User: The target is methylthioribulose-1-phosphate dehydratase from Bacillus cereus: MKQLFRQWYDLSEIKKELTTRNWFPATSGNISIKVSHEPLTFLITASGKDKTKTTPDDFLLVDHLGVPVLETELRPSAETILHTHIYNNTNAGCVLHVHTTDNNVITNLYSDAVTLQNQEIIKALDIWEEGATINIPIIENHAHIPTLGENFRKHIQGDSGAVLIRNHGITVWGRDSFDAKKRLEAYEFLFQFHIKLLSIQGGVSNGANSYS

The starting binder is a nanobody: QVQLVESGGALVQPGGSLRLSCAASGFTSDVFMMRWYRQAPGKEREWVAAIFWDIDFTTYEDSVKGRFTISRDDARNTVYLQMNSLKPEDTAVYYCAAREFYEDSRGVLLGGVTHWGQGTQVTVSS

Here is the predicted structure of the unmutated complex.
């Protein structure tokens, strides 16, 4: 039980920090942290909660199927299946899903993946070589959540990683809460840098041909 | 048999202070979270404050933040709610609640239950 409360605190602090950065616009996003590995249980954001507030009802404990472990009137996030796919198939300790303008713009520039390279911050992703290149897959969004989940599952590799969802957001996972947040910050920095560079070079006017 | 007994409810003037107590006994588990709720007439019960027993973590509903303080006395197995700068809107029956968790011999969580006290009336009026 002490692990449950420590993980609650850690997840609550991450929620506050990401909220301060405005990465949960319009009540979007969902985050989770593993509490036990065997049996698998994790805390996940409850559906419909205002993330600008800290309450005892912010998170609930769910099992490997995303089913509440304790008696509750709370419902887990509608996208819990993405988190269960990660935890069931890896040793990840924390999963963060956020919506930002930058990560959405990136999904409109490329079809299957974004390739970013040659930035010092890539070392935060445990890639230490000079001139390092990273590749982040982009999958299609889907209103039918089980279908989205199955498409997402095909891209889960390793105990840490990231997947972009077109016109939706990014899901990042790491070994623990510190690692997941560090990785998320690195990805968002890289996206913002890339978009700003394209804007200076005049490429942004050609990359998004939709005008309404 | 778990018992939670609230005390300290009273009639006070706006701007006044009260301290509520919740004495707890009969738990079979070592670890629990203690909370204060309140219910005004004709309204749903709402959360006010929480304290996590083992990690010295407290949290508050926004309308009471800065005015109310939850604390504990481990020796007496008692949780307190210090209420300052009271407003007519704080008028309610105040309940303490404890969440008890049950594990098997391997530490696998079998379930949990929330225990409620009987409540104590706080009335803030001139």

Where do they meet?

Advisor: The site combines the target's N-terminal M1, the helix carrying L4, F5, W8 and Y9, and loops around P39, K53 to P56, and L70. The nanobody's CDR2 lies against the helix, CDR3 reaches target M1, L4, P39 and L70, and binder R35, W47 and A50 gather around target P56. Numbering is sequential along each chain and follows no antibody scheme. All structures and binding changes here are computed predictions, not measurements.

User: What happens with M33A and G112Y together?

Advisor: M33 in CDR1 grazes target P56, and G112 in CDR3 sits at the edge of target L70 and E71. The mutant underperforms in silico and cannot be placed reliably on the target. Tyrosine may not fit where glycine does, but either substitution could be responsible. The starting design remains the template, the best design so far, on which each mutant is built.

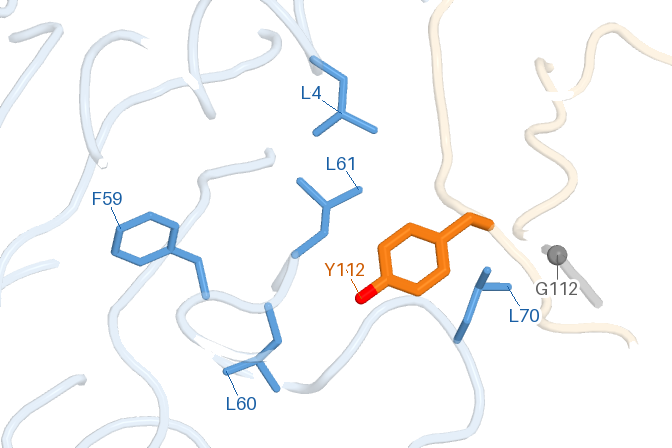
G112Y near target L4, F59, L60, L61 and L70, with the old side chain gray, the new one orange and target residues blue. In every panel, a dashed line is a polar contact in that particular model; the discussion ignores those that don't recur across predictions.

User: What about F101L?

Advisor: F101 in CDR3 rests against target M1, L4 and L70. The modelled interface is essentially unchanged, so the template keeps F101. Leucine retains only L70, but binder M33 and W53 gain contact with target F5, and binder D54 forms a salt bridge with target K2, which may offset the loss.

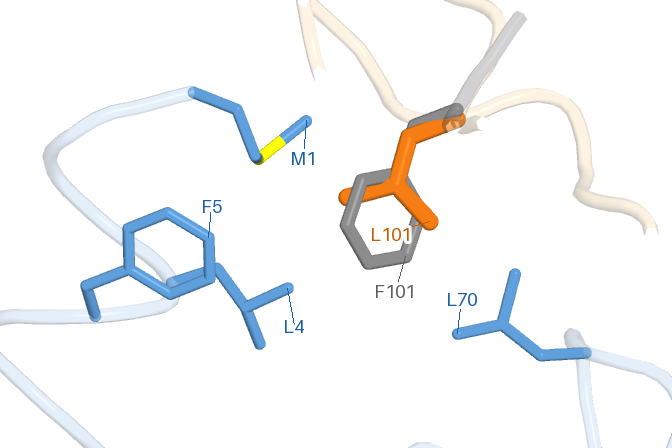
F101L beside target M1, L4, F5 and L70.

User: And L109I?

Advisor: L109, also in CDR3, brushes target M1, L61 and V69. This mutant outperforms the template in silico and replaces it. Isoleucine settles against target L4 and L61, although binder F101 loses target M1. Branching closer to the backbone probably suits the shape of this hydrophobic patch.

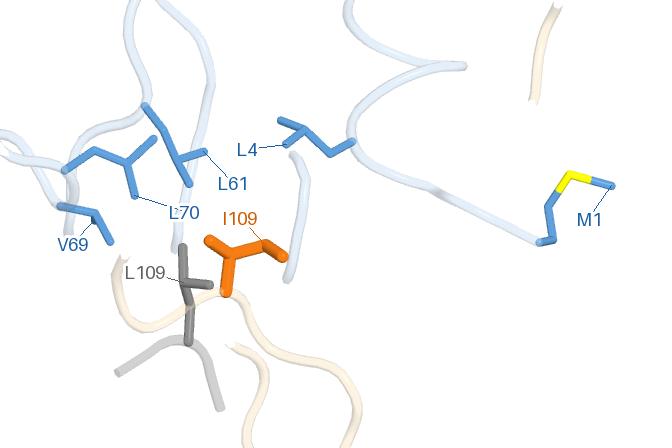
L109I among target M1, L4, L61, V69 and L70.

User: How does D30Q with I109M fare?

Advisor: D30 in CDR1 forms a salt bridge with target K2, while I109 lies against target L4 and L61. The modelled interface deteriorates sharply, and neither substitution is kept. No dependable arrangement of the complex emerges. Removing the charge or putting a flexible chain on the hydrophobic patch could each be costly, and the pair does not separate them.

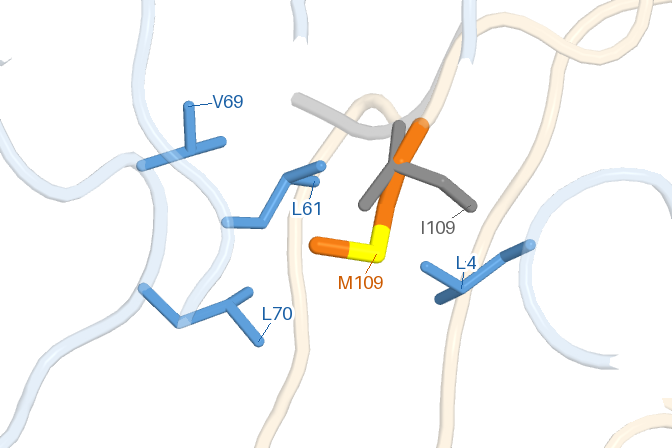
I109M with target L4, L61, V69 and L70.

User: What do F32M and I55Q do?

Advisor: Both positions face target F5, which F32 in CDR1 skims and I55 in CDR2 presses against. The pair underperforms in silico, leaving the template as it is. M32 reaches target M1, L4 and F5, and Q55 keeps F5. Among other shifts, binder M33 and A50 lose target P56. That loss, or a polar amide beside a phenyl ring, may outweigh the added packing.

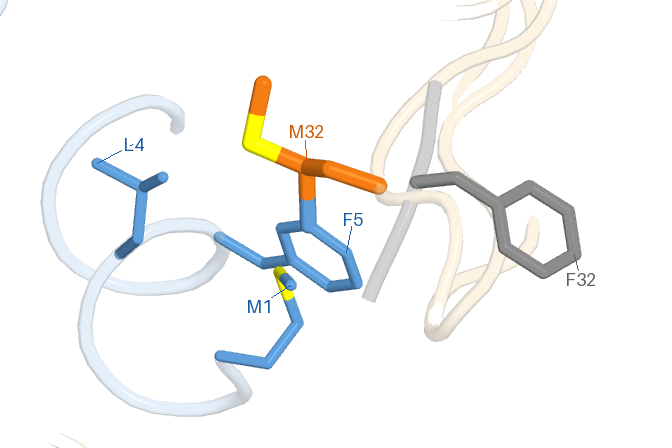
F32M next to target M1, L4 and F5.

User: What is the effect of R106G?

Advisor: R106 in CDR3 makes only glancing contact with target E38 and P39. The mutant probably underperforms in silico, so arginine stays. Glycine has no consistent contact, and binder T59 trades its hydrogen bond to the backbone of target T54 for packing. A floppier loop or a lost attraction to E38 might contribute.

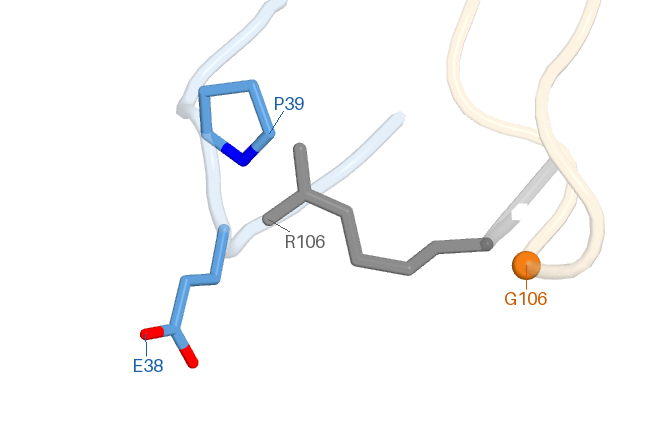
R106G near target E38 and P39.

User: And D54W?

Advisor: D54 in CDR2 sits on the fringe of target M1, K2 and F5. With tryptophan there, the modelled interface deteriorates, and the template is retained. W54 leans on target F5, while binder I55 shifts from F5 to target Y9, and binder F57 from Y9 to target T54. The bulky ring seems to displace its neighbours from their partners.

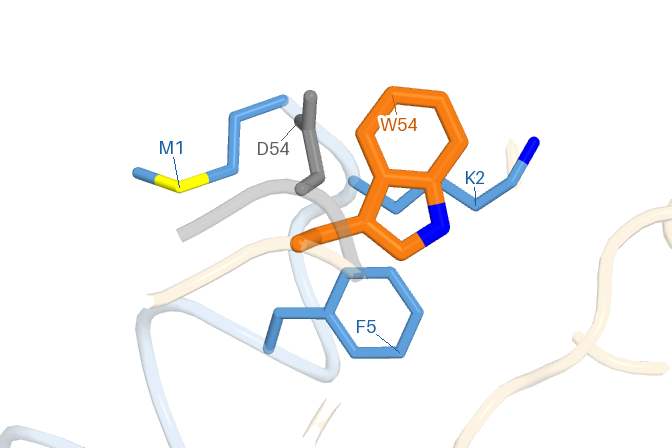
D54W facing target M1, K2 and F5.

User: What about W53S?

Advisor: W53 in CDR2 only grazes target F5. The serine mutant outperforms in silico and becomes the template. S53 touches F5 just as lightly, so the contacts do not explain the gain.

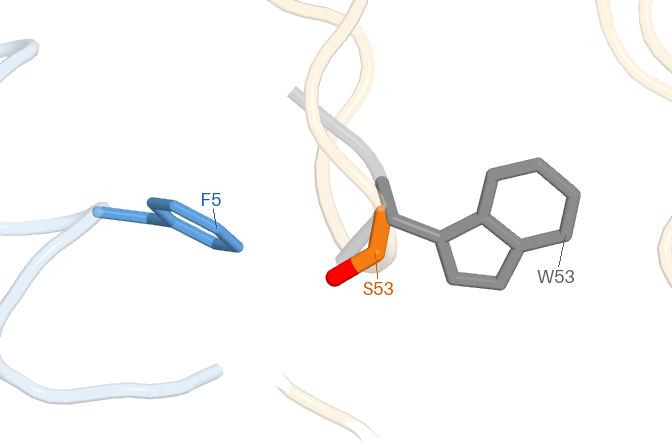
W53S beside target F5.

User: How does F32Y compare?

Advisor: Binder F32 still has marginal contact with target F5. The modelled interface improves slightly, and Y32 is carried forward. Tyrosine keeps the ring and the same faint contact. Its hydroxyl may suit a partly exposed position, but no new interaction accounts for the change.

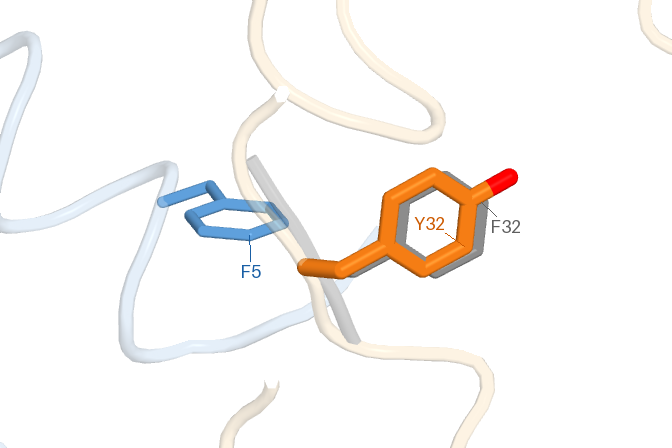
F32Y beside target F5.

User: What does V31T do?

Advisor: V31 in CDR1 lies against target K2 and F5. The mutant performs about level with the template in silico and is not adopted. Threonine, similar in shape but bearing a hydroxyl, contacts target M1 and F5. Binder F101 and E103 also gain M1, whereas binder D30 loses its salt bridge to target K2 and binder I55 loses M1. These and other shifts appear to cancel.

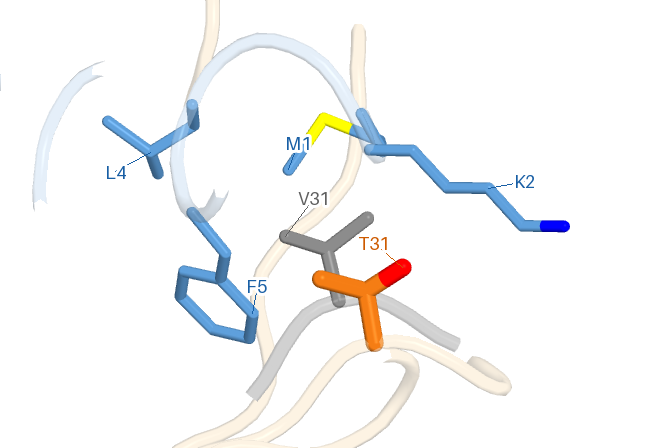
V31T with target M1, K2, L4 and F5.

User: And I55V?

Advisor: Binder I55 rests on target M1 and F5 in this template. Shortened to valine, it underperforms in silico, so the template stands. V55 keeps both partners, and binder W47 and F57 gain target T54 and W8, respectively. The contacts offer no clear cause, though the smaller side chain may fill this space less well.

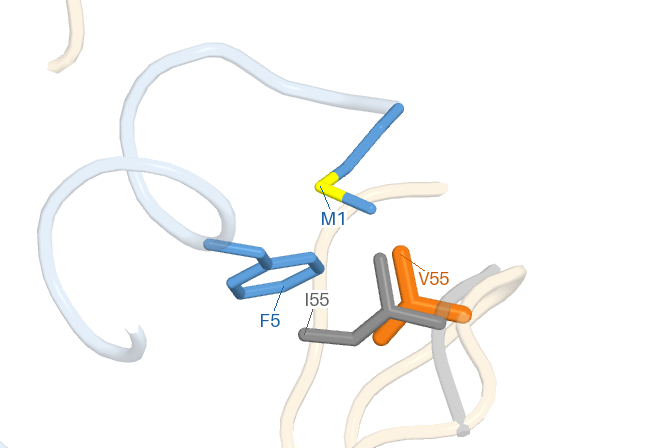
I55V against target M1 and F5.

User: What if V31T and I55V are combined?

Advisor: The starting contacts are the same: V31 with target K2 and F5, and I55 with target M1 and F5. The modelled interface improves, and both substitutions enter the template. T31 takes target M1 and F5, V55 now meets target F5 and R6, and binder F57 reaches target S12. Losses include binder D30's salt bridge and binder T59's hydrogen bond.

One substitution is neutral alone and the other unfavorable, so the benefit depends on the pairing. Perhaps together they let CDR1 and CDR2 settle differently along the helix.

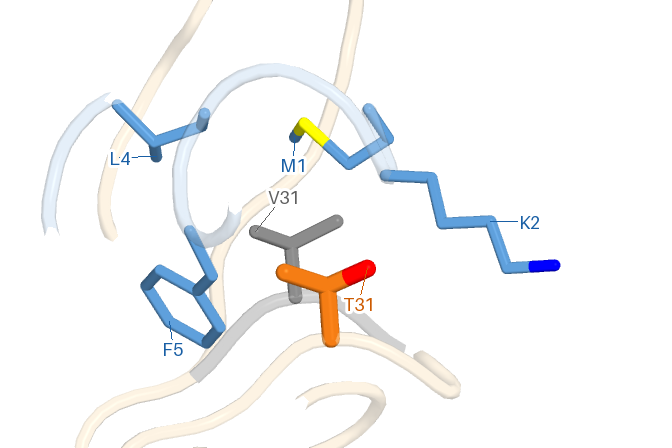
V31T in the double mutant, with target M1, K2, L4 and F5.

User: What comes of M33Q with L110T?

Advisor: Binder M33 now lies against target W8, and L110 in CDR3 skims target L70. This pair outperforms in silico, giving a new template. Q33 rests on target F5, T110 stays at the margin of L70, and binder R99 loses a hydrogen bond to the backbone of target E71. Glutamine may offer useful reach toward F5, while threonine may trim little-used hydrophobic surface, but neither can be credited alone.

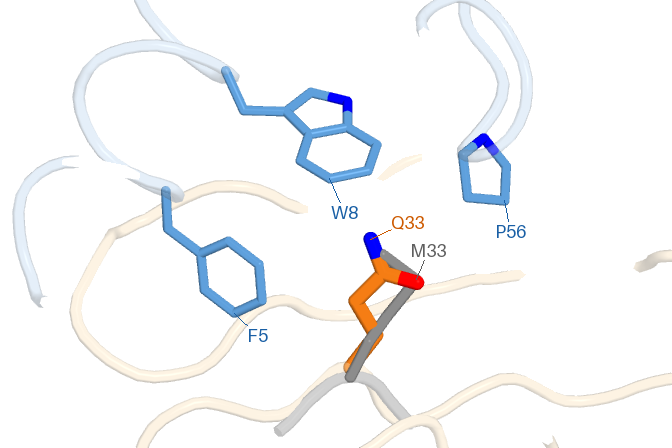
M33Q among target F5, W8 and P56.

User: How about Y32F and V108I?

Advisor: Y32 lightly contacts target F5, and V108 in CDR3 does the same with target P39. The modelled interface holds about steady, and the template is unchanged. F32 remains peripheral, I108 sits more firmly on P39, and binder I109 gains target L70. Binder E103 loses its hydrogen bond to the backbone of target M1, possibly cancelling the extra packing.

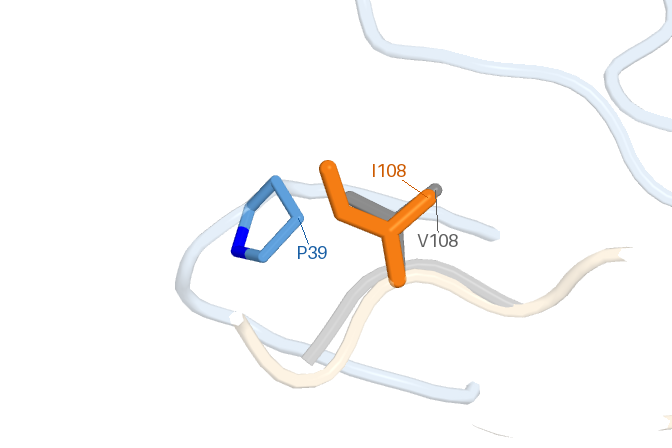
V108I next to target P39.

User: What happens with Q33D and T110L?

Advisor: Q33 lies against target F5, and T110 brushes target L70. The mutant underperforms in silico by a wide margin and is set aside. D33 scarcely reaches F5, while L110 grazes target P39 and V69. Binder T31, F52 and F57 lose target M1, P56 and S12, respectively. A charge near the helix's aromatic residues is a plausible cause, though two positions change at once.

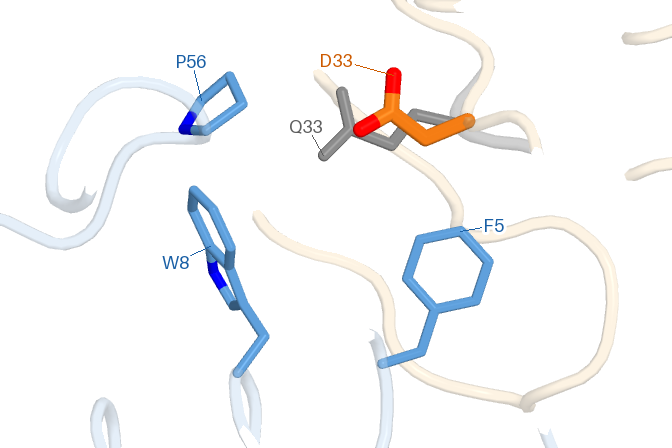
Q33D in the double mutant, with target F5, W8 and P56.

User: And Q33D alone?

Advisor: Q33 again starts against target F5, and binder T110 stays in place. The modelled interface deteriorates severely, so the template keeps glutamine. D33 hardly touches F5, and the same contacts with target M1, P56 and S12 disappear, despite a restored salt bridge between binder D30 and target K2. Aspartate is therefore enough to do the damage, probably because it is too short to pack well and its charge is costly to shield from water.

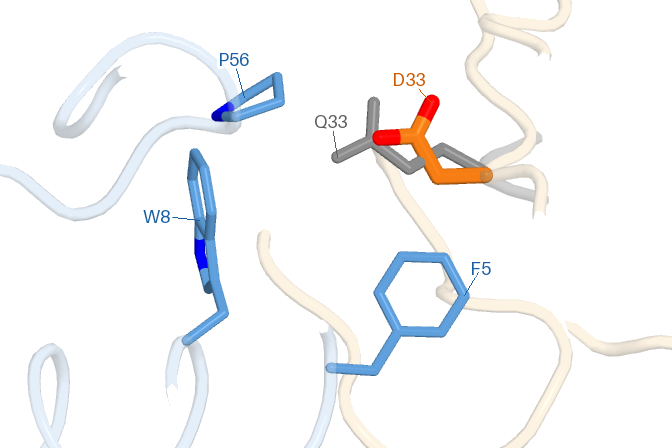
Q33D alone, with target F5, W8 and P56.

User: Which design comes out best overall?

Advisor: The template carrying V31T, F32Y, M33Q, W53S, I55V, L109I and L110T far outperforms the starting nanobody in silico, and its interface is predicted with confidence. Its sequence is: QVQLVESGGALVQPGGSLRLSCAASGFTSDTYQMRWYRQAPGKEREWVAAIFSDVDFTTYEDSVKGRFTISRDDARNTVYLQMNSLKPEDTAVYYCAAREFYEDSRGVITGGVTHWGQGTQVTVSS

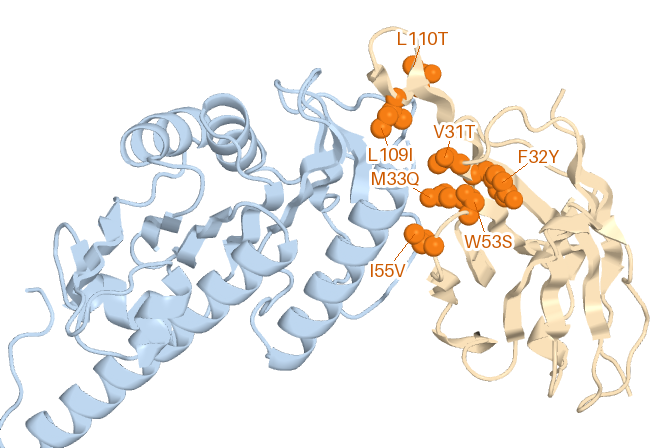
The whole final complex, with the target pale blue, the binder pale orange and side chains that differ from the start as orange spheres.

User: What does this target want from a binder?

Advisor: The predictions favor uncharged packing around target F5, supplied by binder T31, Q33, F52, V55 and F101. The small branched residues at 31 and 55 are favored as a pair, and position 33 appears to suit a longer, neutral chain. Binder aromatics cover the helix, with F52 on target W8, F57 on target Y9 and S12, and F101 spanning target M1, L4 and L70. Isoleucine is preferred at binder 109, against target M1 and L61, as are serine at 53 and, slightly, tyrosine at 32.

Binder R35, W47 and A50 enclose target P56. Salt bridges join binder R35 to target D57 and binder D62 to target K53, and binder E103 hydrogen-bonds to the backbone of target M1. These positions are never varied, so their importance is inferred from contacts alone.

The predictions disfavor aspartate at binder 33, tryptophan at 54, valine at 55 without T31, and probably glycine at 106. They also argue against the pairs M33A with G112Y, F32M with I55Q, and especially D30Q with I109M.